Interface mutations in a minibinder against a mycobacterial STAS domain protein

The starting design is a 93-residue helical minibinder that rests mainly its third and fourth helices against a STAS domain-containing protein from Mycobacteriaceae. All structures and effects on binding described here are model predictions, with no assay behind them.

Target sequence: MNERDGREGREGQRIETRSVTVDVKRSATNKSVISVSGELHRGATATMRRVVADELNRSPAQLVLDLSGVLRIGAEGIDALKSAATQAGESDISLCLVGVHGHPAGTALADAGLLDLFEISTADSAK

Starting design: HESEEERRRRQREIARRVREIASEIYEEEGAEGVIRYIERILRENPDLPPDIRRKVGQLREFLRRDPSDIRFVIDMLAGFLGATGQERFVRRR

Backbone model:
């Protein structure tokens, strides 16, 4: 009997959520696409870090992080992206980001001076 | 003539060695030492592929702005230089 829980969110002036949603899709060509939605800050990065590590352990030919659903990204989120790049590089797995240009993740990466250090593509090019 | 597996193995070996060299420099001279190592690479290797040269230069600027990111910089540098496949990067000098 627990179909629907919590909807009475007090929106006030600022809304913080610890929720992030991570979805994985894998292709027959050994590509893993990790789609991240929500807010990447503080403790919310743990789910993404775990999923990235698990997918890299499968030795895909390419890992794609789709950040188009990321609404806000903080310092811990930026650190999680840097860690993903480090782990992929150490495993000799290609990492590509999509959902960056024109999205909050792109602004955050540019502000951090990281935009040109990542391989960034459009969603169509990454398919 | 080299297989793809042999090329990737060589690239990984180069990356591993660069990571070791840069880490040793960091332990001895800090972030300033790693910046000088990057500057020497850029100065002494005019034949670097243009994309690699640009990215290595950006790592230098990133480290100058935030020296606390040294681990990220070392790992990215190792990856970029390893991708060149050039054996000269396995030696510190």
């Amino acid at each position: 009997m627990n179909e629907r829980d919590g909807r009475e969110g007090r929106e006030g002036q600022r809304i913080e959520t610890r929720s992030v949603t991570v979805d994985v899709k894998r292709s027959a060509t050994n590509k893993s696409v990790i789609s991240v939605s929500g807010e990447l800050h503080r403790g919310a990065t743990a789910t993404m870090r775990r999923v990235v590590a698990d997918e890299l352990n499968r030795s895909p030919a390419q890992l794609v992080l789709d950040l188009s659903g990321v609404l806000r990204i903080g310092a811990e989120g930026i650190d999680a992206l840097k860690s993903a790049a480090t782990q992929a590089g150490e495993s000799d797995i290609s990492l590509c980001l999509v959902g960056v240009h024109g999205h909050p993740a792109g602004t955050a990466l540019a502000d951090a001076g990281l935009l040109d250090l990542f391989e960034i593509s459009t969603a169509d090019s990454a398919k | 003539h080299e297989s793809e597996e042999e090329r990737r193995r060589r690239q990984r070996e180069i990356a591993r060695r660069v990571r070791e060299i840069a880490s040793e420099i960091y332990e001895e001279e800090g972030a300033e030492g790693v910046i000088r190592y990057i500057e020497r690479i850029l100065r002494e290797n005019p034949d670097l592929p243009p994309d690699i040269r640009r990215k290595v230069g950006q790592l230098r600027e990133f480290l100058r702005r935030d020296p606390s990111d040294i681990r990220f910089v070392i790992d990215m540098l190792a990856g970029f230089l390893g991708a060149t496949g050039q054996e000269r990067f396995v030696r510190r000098r």

Binder residues Leu59, Phe62, Phe72 and Met76 cover a hydrophobic patch around target Leu114 and Leu117. Charged residues border it: binder Asp69 pairs with target Lys82 and binder Arg8 with target Asp92, while binder Asp75 lies against target Thr86, near Glu90.

The first mutant combines Arg8→Lys, at the salt bridge to target Asp92, with Met76→Tyr, at a contact with target Leu117. It ranks far worse than the start. The model cannot place this binder reliably, so no contacts are available to explain the loss.

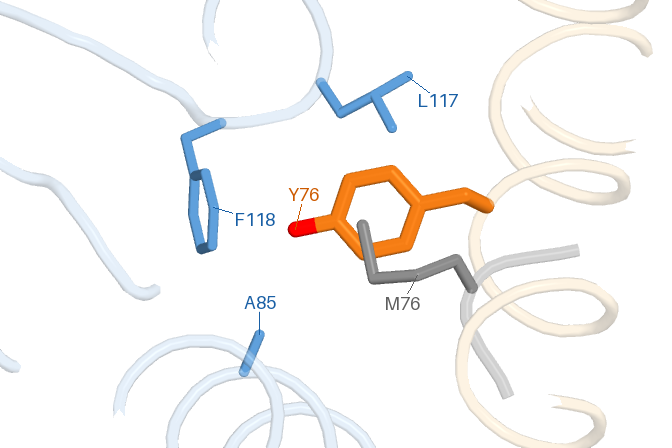
Met76→Tyr beside target Ala85, Leu117 and Phe118, with the old side chain in gray, the new one in orange and target residues in blue. Only one of the repeated predictions is pictured each time, with dashes for its possible hydrogen bonds; the text counts only contacts that most of the models share.

Phe62→Leu replaces a ring in helix 3 that lies against target Gly113 and Leu114. Predicted binding is much stronger, and this mutant becomes the current lead. Leu62 still touches target Leu114, binder Phe72 trades that residue for target Phe118, and binder Arg54 gains a salt bridge to target Asp116. Binder Asp75 also no longer sits close to target Glu90. The smaller side chain probably lets both helices settle more favorably.

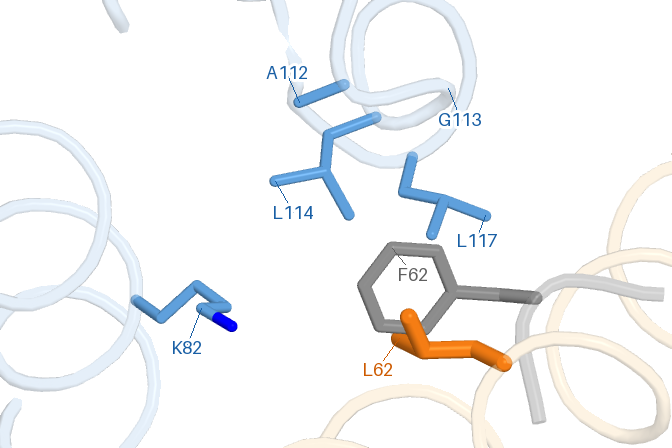
Phe62→Leu with target Gly113, Leu114 and Leu117.

Asp69→Leu, Arg71→Ser and Asp75→Asn alter helix 4 and the loop before it. In the current lead, Asp69 pairs with target Lys82, Arg71 touches target Thr86 and pairs with Glu90, and Asp75 meets target Thr86 and Gly89. The predicted effect is positive, and all three are carried forward. Leu69 rests against target Lys82, Ser71 only grazes target Thr86, and Asn75 adds a hydrogen bond to the backbone of target Glu90. Removing negative charge near an acidic surface may outweigh the lost salt bridges, though no mutation is isolated.

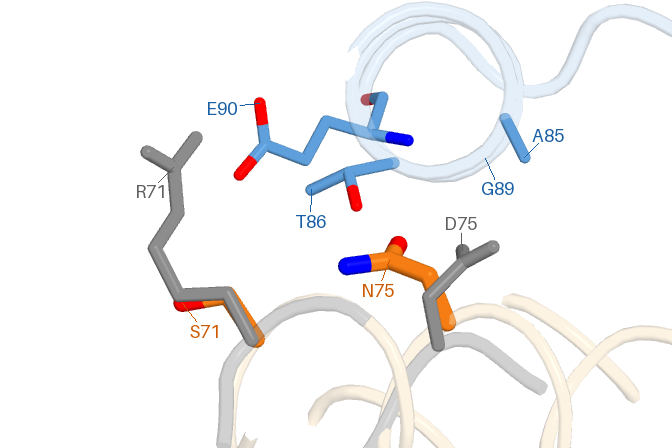
Asp75→Asn and Arg71→Ser with target Thr86, Gly89 and Glu90.

Next, Ser71→Arg restores arginine where serine hardly reaches target Thr86, and Asn75→Val removes the amide bonded to the backbone of target Glu90. The mutant ranks better and takes over as the current lead. Arg71 regains its packing and salt bridge, while Val75 fits against target Thr86, Gly89 and Glu90. The gain could come from the charge pair, from a compact nonpolar group suiting the shallow surface at a glycine, or both.

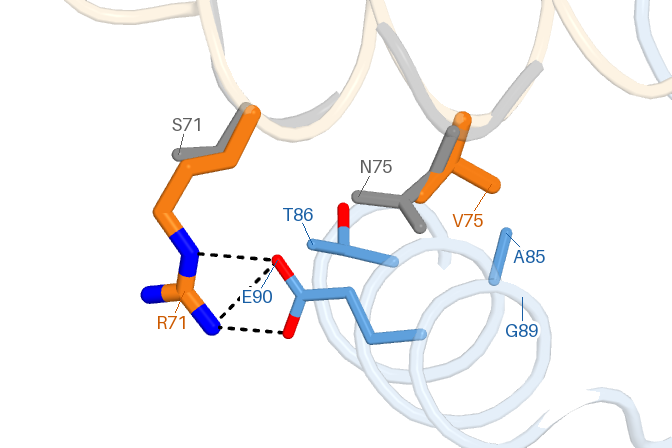
Asn75→Val and Ser71→Arg with target Thr86, Gly89 and Glu90.

Phe72→Trp enlarges the ring seated among target Lys82, Ala85, Leu117 and Phe118, while Val75→His replaces the valine over target Gly89. The pair is predicted to be severely damaging. Trp72 exchanges target Ala85 for Leu114, His75 hydrogen-bonds to the backbone of target Ala85, and binder Arg19 loses its bond to the backbone of target Gly89. The added bulk may disturb the seating of helix 4.

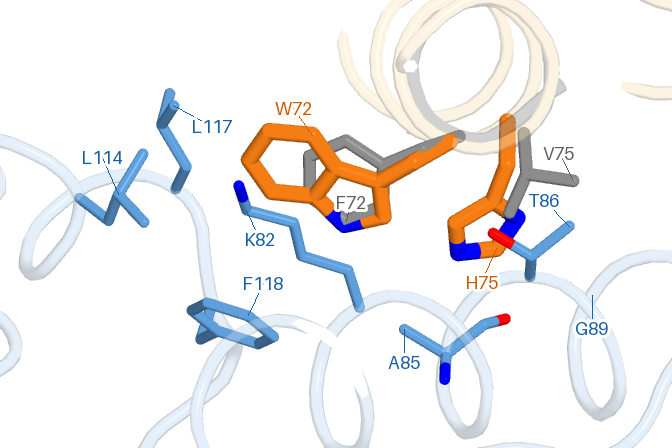
Phe72→Trp and Val75→His with target Lys82, Ala85, Gly89, Leu117 and Phe118.

Leu69→Glu puts an acid in the loop where leucine leans on target Lys82. Predicted binding is essentially unchanged, and the current lead keeps leucine. Glu69 preserves the packing and adds a salt bridge to the lysine, whose benefit may be offset by the cost of drawing both charges out of water.

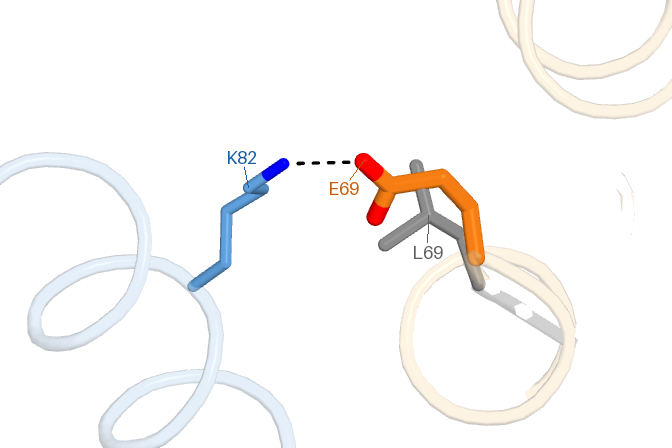
Leu69→Glu beside target Lys82.

Of Ala31→Pro, Lys55→Arg and Glu61→Arg, only the second affects a residue at the interface, where Lys55 brushes target Asp116 and Leu117. The set is predicted to be tolerated, with no real gain, and is not retained. Arg55 lies against both residues and forms a salt bridge and a backbone hydrogen bond with target Asp116, while binder Arg16 pairs with target Asp92. These added contacts do not explain the flat result.

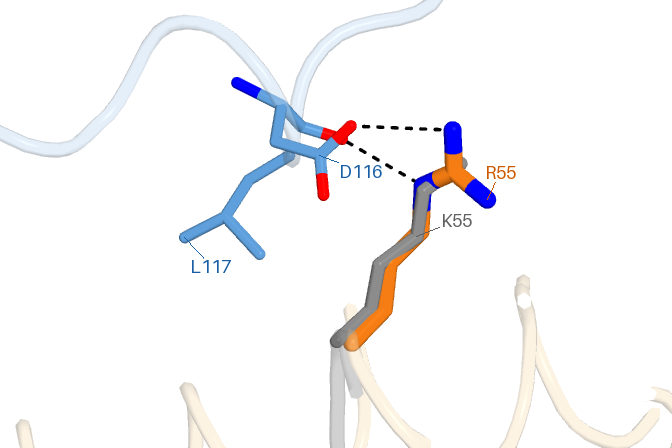
Lys55→Arg with target Asp116 and Leu117.

Val75→Gln and Phe80→Leu change two helix 4 residues, the first facing target Thr86, Gly89 and Glu90 and the second touching target Leu117. By the model, this mutant is less likely to bind than the current lead. Gln75 keeps the same neighbors, but Leu80 makes no lasting contact. Lost hydrophobic cover or a partly buried amide could be responsible, despite new contacts from binder Arg16 to target Asp92 and binder Met76 to target Ala85.

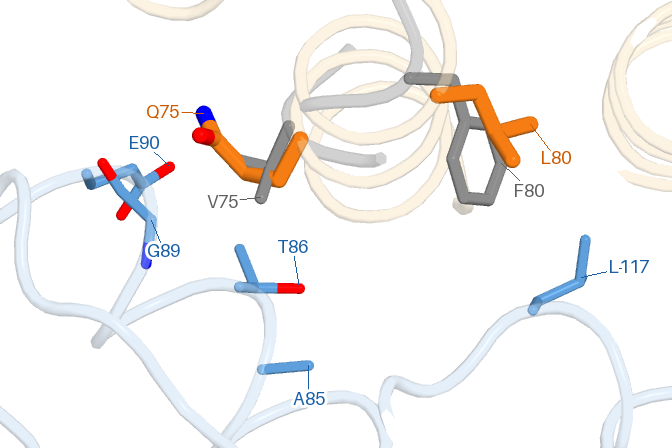
Val75→Gln and Phe80→Leu with target Thr86, Gly89, Glu90 and Leu117.

Val18→Ile and Ile52→Ala, at positions without steady target contact, accompany Met76→Arg, where methionine touches target Leu117. The mutant ranks about level with the current lead, which stays. Arg76 hydrogen-bonds to the backbone of target Leu117, and binder Lys55 settles against target Asp116. The polar contact may compensate for the lost methionine packing.

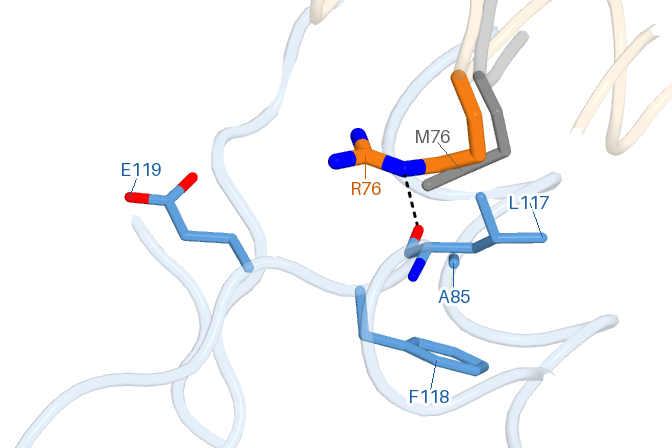
Met76→Arg with target Ala85, Leu117, Phe118 and Glu119.

Phe80→Trp enlarges another ring that rests on target Leu117. The predicted effect is neutral, so phenylalanine remains. Trp80 keeps that contact and bonds to the same residue's backbone, while binder Lys55 bonds to the backbone of target Asp116. There appears to be room for a larger aromatic here, but little reward.

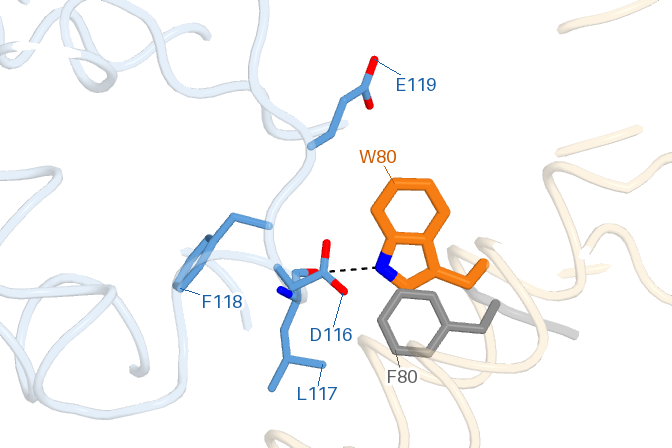
Phe80→Trp with target Asp116, Leu117, Phe118 and Glu119.

Lys55→Glu, Arg71→Glu and Phe80→Val replace, respectively, a lysine skimming target Asp116 and Leu117, the partner of target Glu90, and a ring on target Leu117. Predicted binding is far weaker. Glu55 touches target Leu117, but Glu71 now faces the like charge of target Glu90, and Val80 falls out of contact. Repulsion and lost packing probably both contribute.

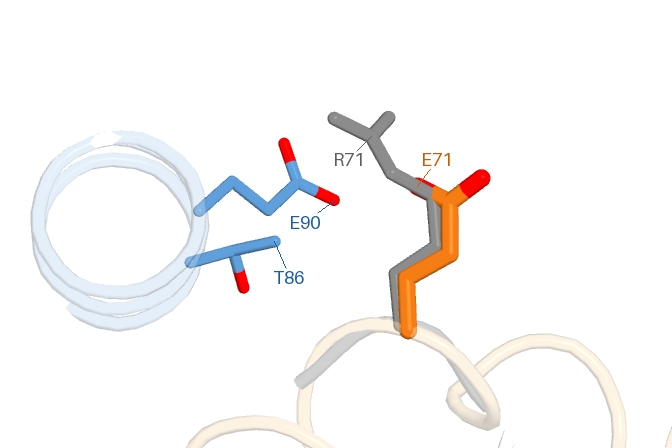
Arg71→Glu with target Thr86 and Glu90.

Arg16→Asn shortens a helix 1 residue in marginal contact with target Asp92. The ranking hardly moves, and the mutation is not kept. Asn16 is equally peripheral, while binder Arg12 takes over the salt bridge to target Asp92 from binder Arg19, suggesting that arginines along this helix can substitute for each other.

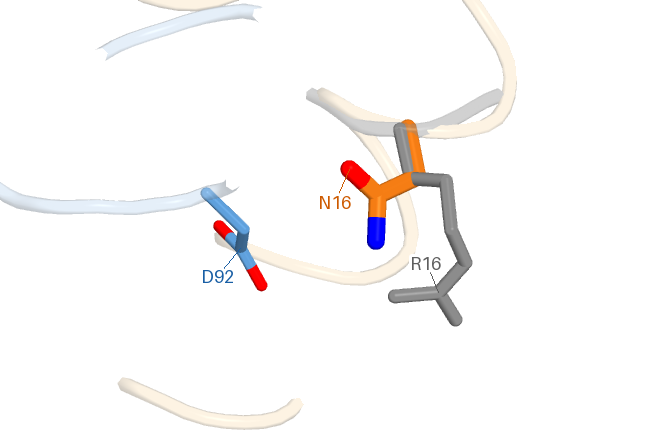
Arg16→Asn near target Asp92.

Phe72→Trp is now paired with Val75→Leu, changing the ring beside target Ala85 and Phe118 and the valine against target Thr86, Gly89 and Glu90. The predicted effect is strongly negative. No dependable bound arrangement emerges. Both Trp72 mutants fare badly, which suggests crowding, but both also enlarge position 75, so the cause is unresolved.

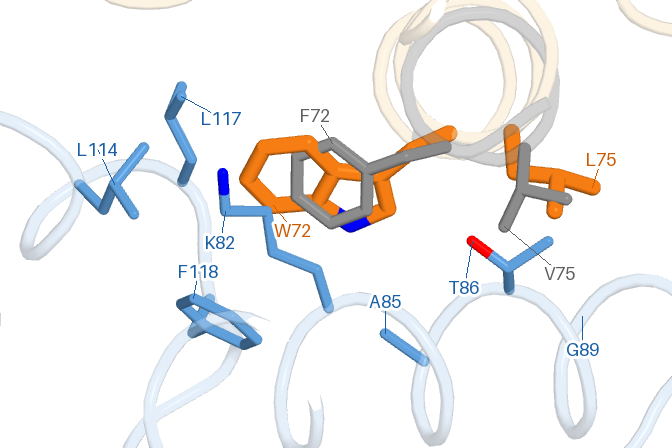
Phe72→Trp and Val75→Leu with target Ala85, Thr86, Gly89, Leu117 and Phe118.

Phe72→Arg and Val75→Trp put a charge and a large ring at those same packing sites. This mutant ranks worse than the current lead. The binder shifts, with Arg72 bonding to the backbones of target Leu95 and Leu117, and Trp75 lying on target Asp92, Ile93 and Ser94. Other polar contacts form, but binder Arg19 loses its bonds to target Gly89 and Asp92, and binder Leu59 leaves target Leu117. The original arrangement apparently cannot accommodate this pair.

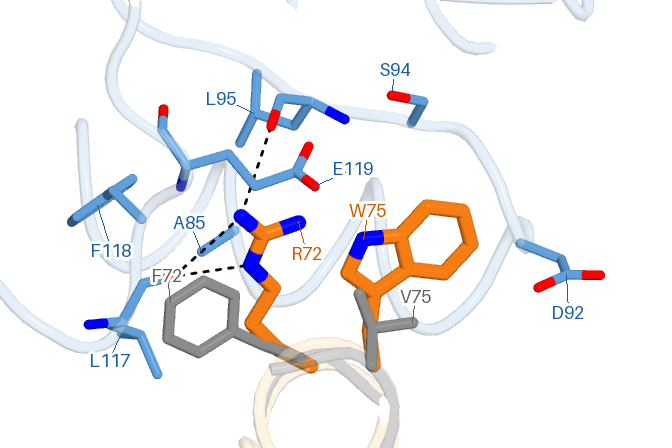
Phe72→Arg and Val75→Trp with target Asp92, Ser94, Leu95 and Leu117, the old binder overlaid on the new pose.

Arg19→Asn, Arg71→Val and Met76→Phe replace the arginine holding target Gly89 and Asp92, the arginine paired with target Glu90, and the methionine on target Leu117. The model finds binding much less likely. Asn19 loses contact, Val71 keeps only target Thr86, and Phe76 adds target Ala85 as binder Phe72 loses target Phe118. Losing the salt bridges is a plausible cause, and the new ring may also displace its neighbor.

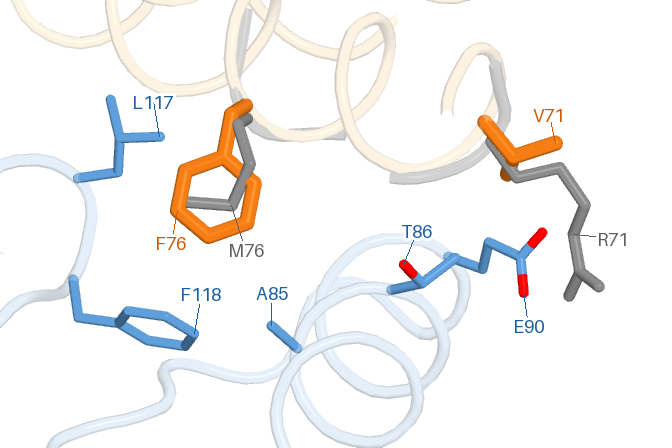
Met76→Phe and Arg71→Val with target Ala85, Thr86, Glu90, Leu117 and Phe118.

Arg54→Asp reverses the charge paired with target Asp116, while Leu59→Ala and Met76→Phe change side chains on target Leu117. The combination is predicted to be highly damaging. Asp54 sits near the like charge of target Asp116 and Ala59 loses contact, although Phe76 reaches target Ala85, Leu117 and Phe118. Repulsion and a packing gap are likely causes, but Phe76 may share the blame.

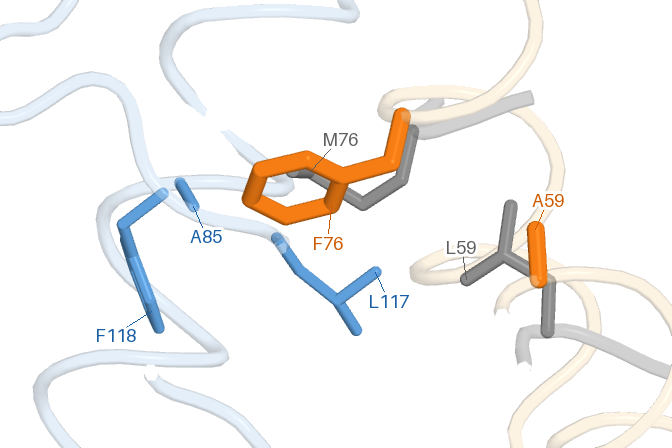
Met76→Phe and Leu59→Ala with target Ala85, Leu117 and Phe118.

The best design overall is the fourth mutant, which differs from the start by Phe62→Leu, Asp69→Leu and Asp75→Val. It ranks far better than the starting design, and its interface is predicted with confidence.

Final design: HESEEERRRRQREIARRVREIASEIYEEEGAEGVIRYIERILRENPDLPPDIRRKVGQLRELLRRDPSLIRFVIVMLAGFLGATGQERFVRRR

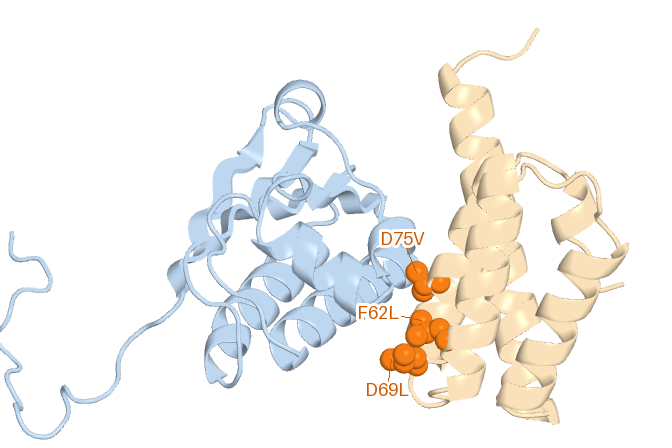
The final complex, with the target in pale blue, the binder in pale orange and side chains that differ from the start as orange spheres.

The predictions favor a binder that surrounds target Leu117 with hydrophobic side chains of fitting size, here Leu59, Phe72, Met76 and an aromatic at position 80, with Gln58 alongside. Leucine over phenylalanine at binder position 62, against target Leu114, is the clearest single preference. A compact valine at position 75 appears to suit target Thr86 and Gly89. Around this core, binder Arg19, Arg54 and Arg71 meet target Asp92, Asp116 and Glu90, respectively. Binder position 69 accepts leucine or glutamate and position 76 tolerates arginine, but extra polar contacts at the rim bring little predicted benefit. The changes to avoid, all inferred from combined mutations, are acids facing the target's acidic residues, added bulk at positions 72 and 75, aromatics at 76, and shorter side chains at 19, 59 and 80.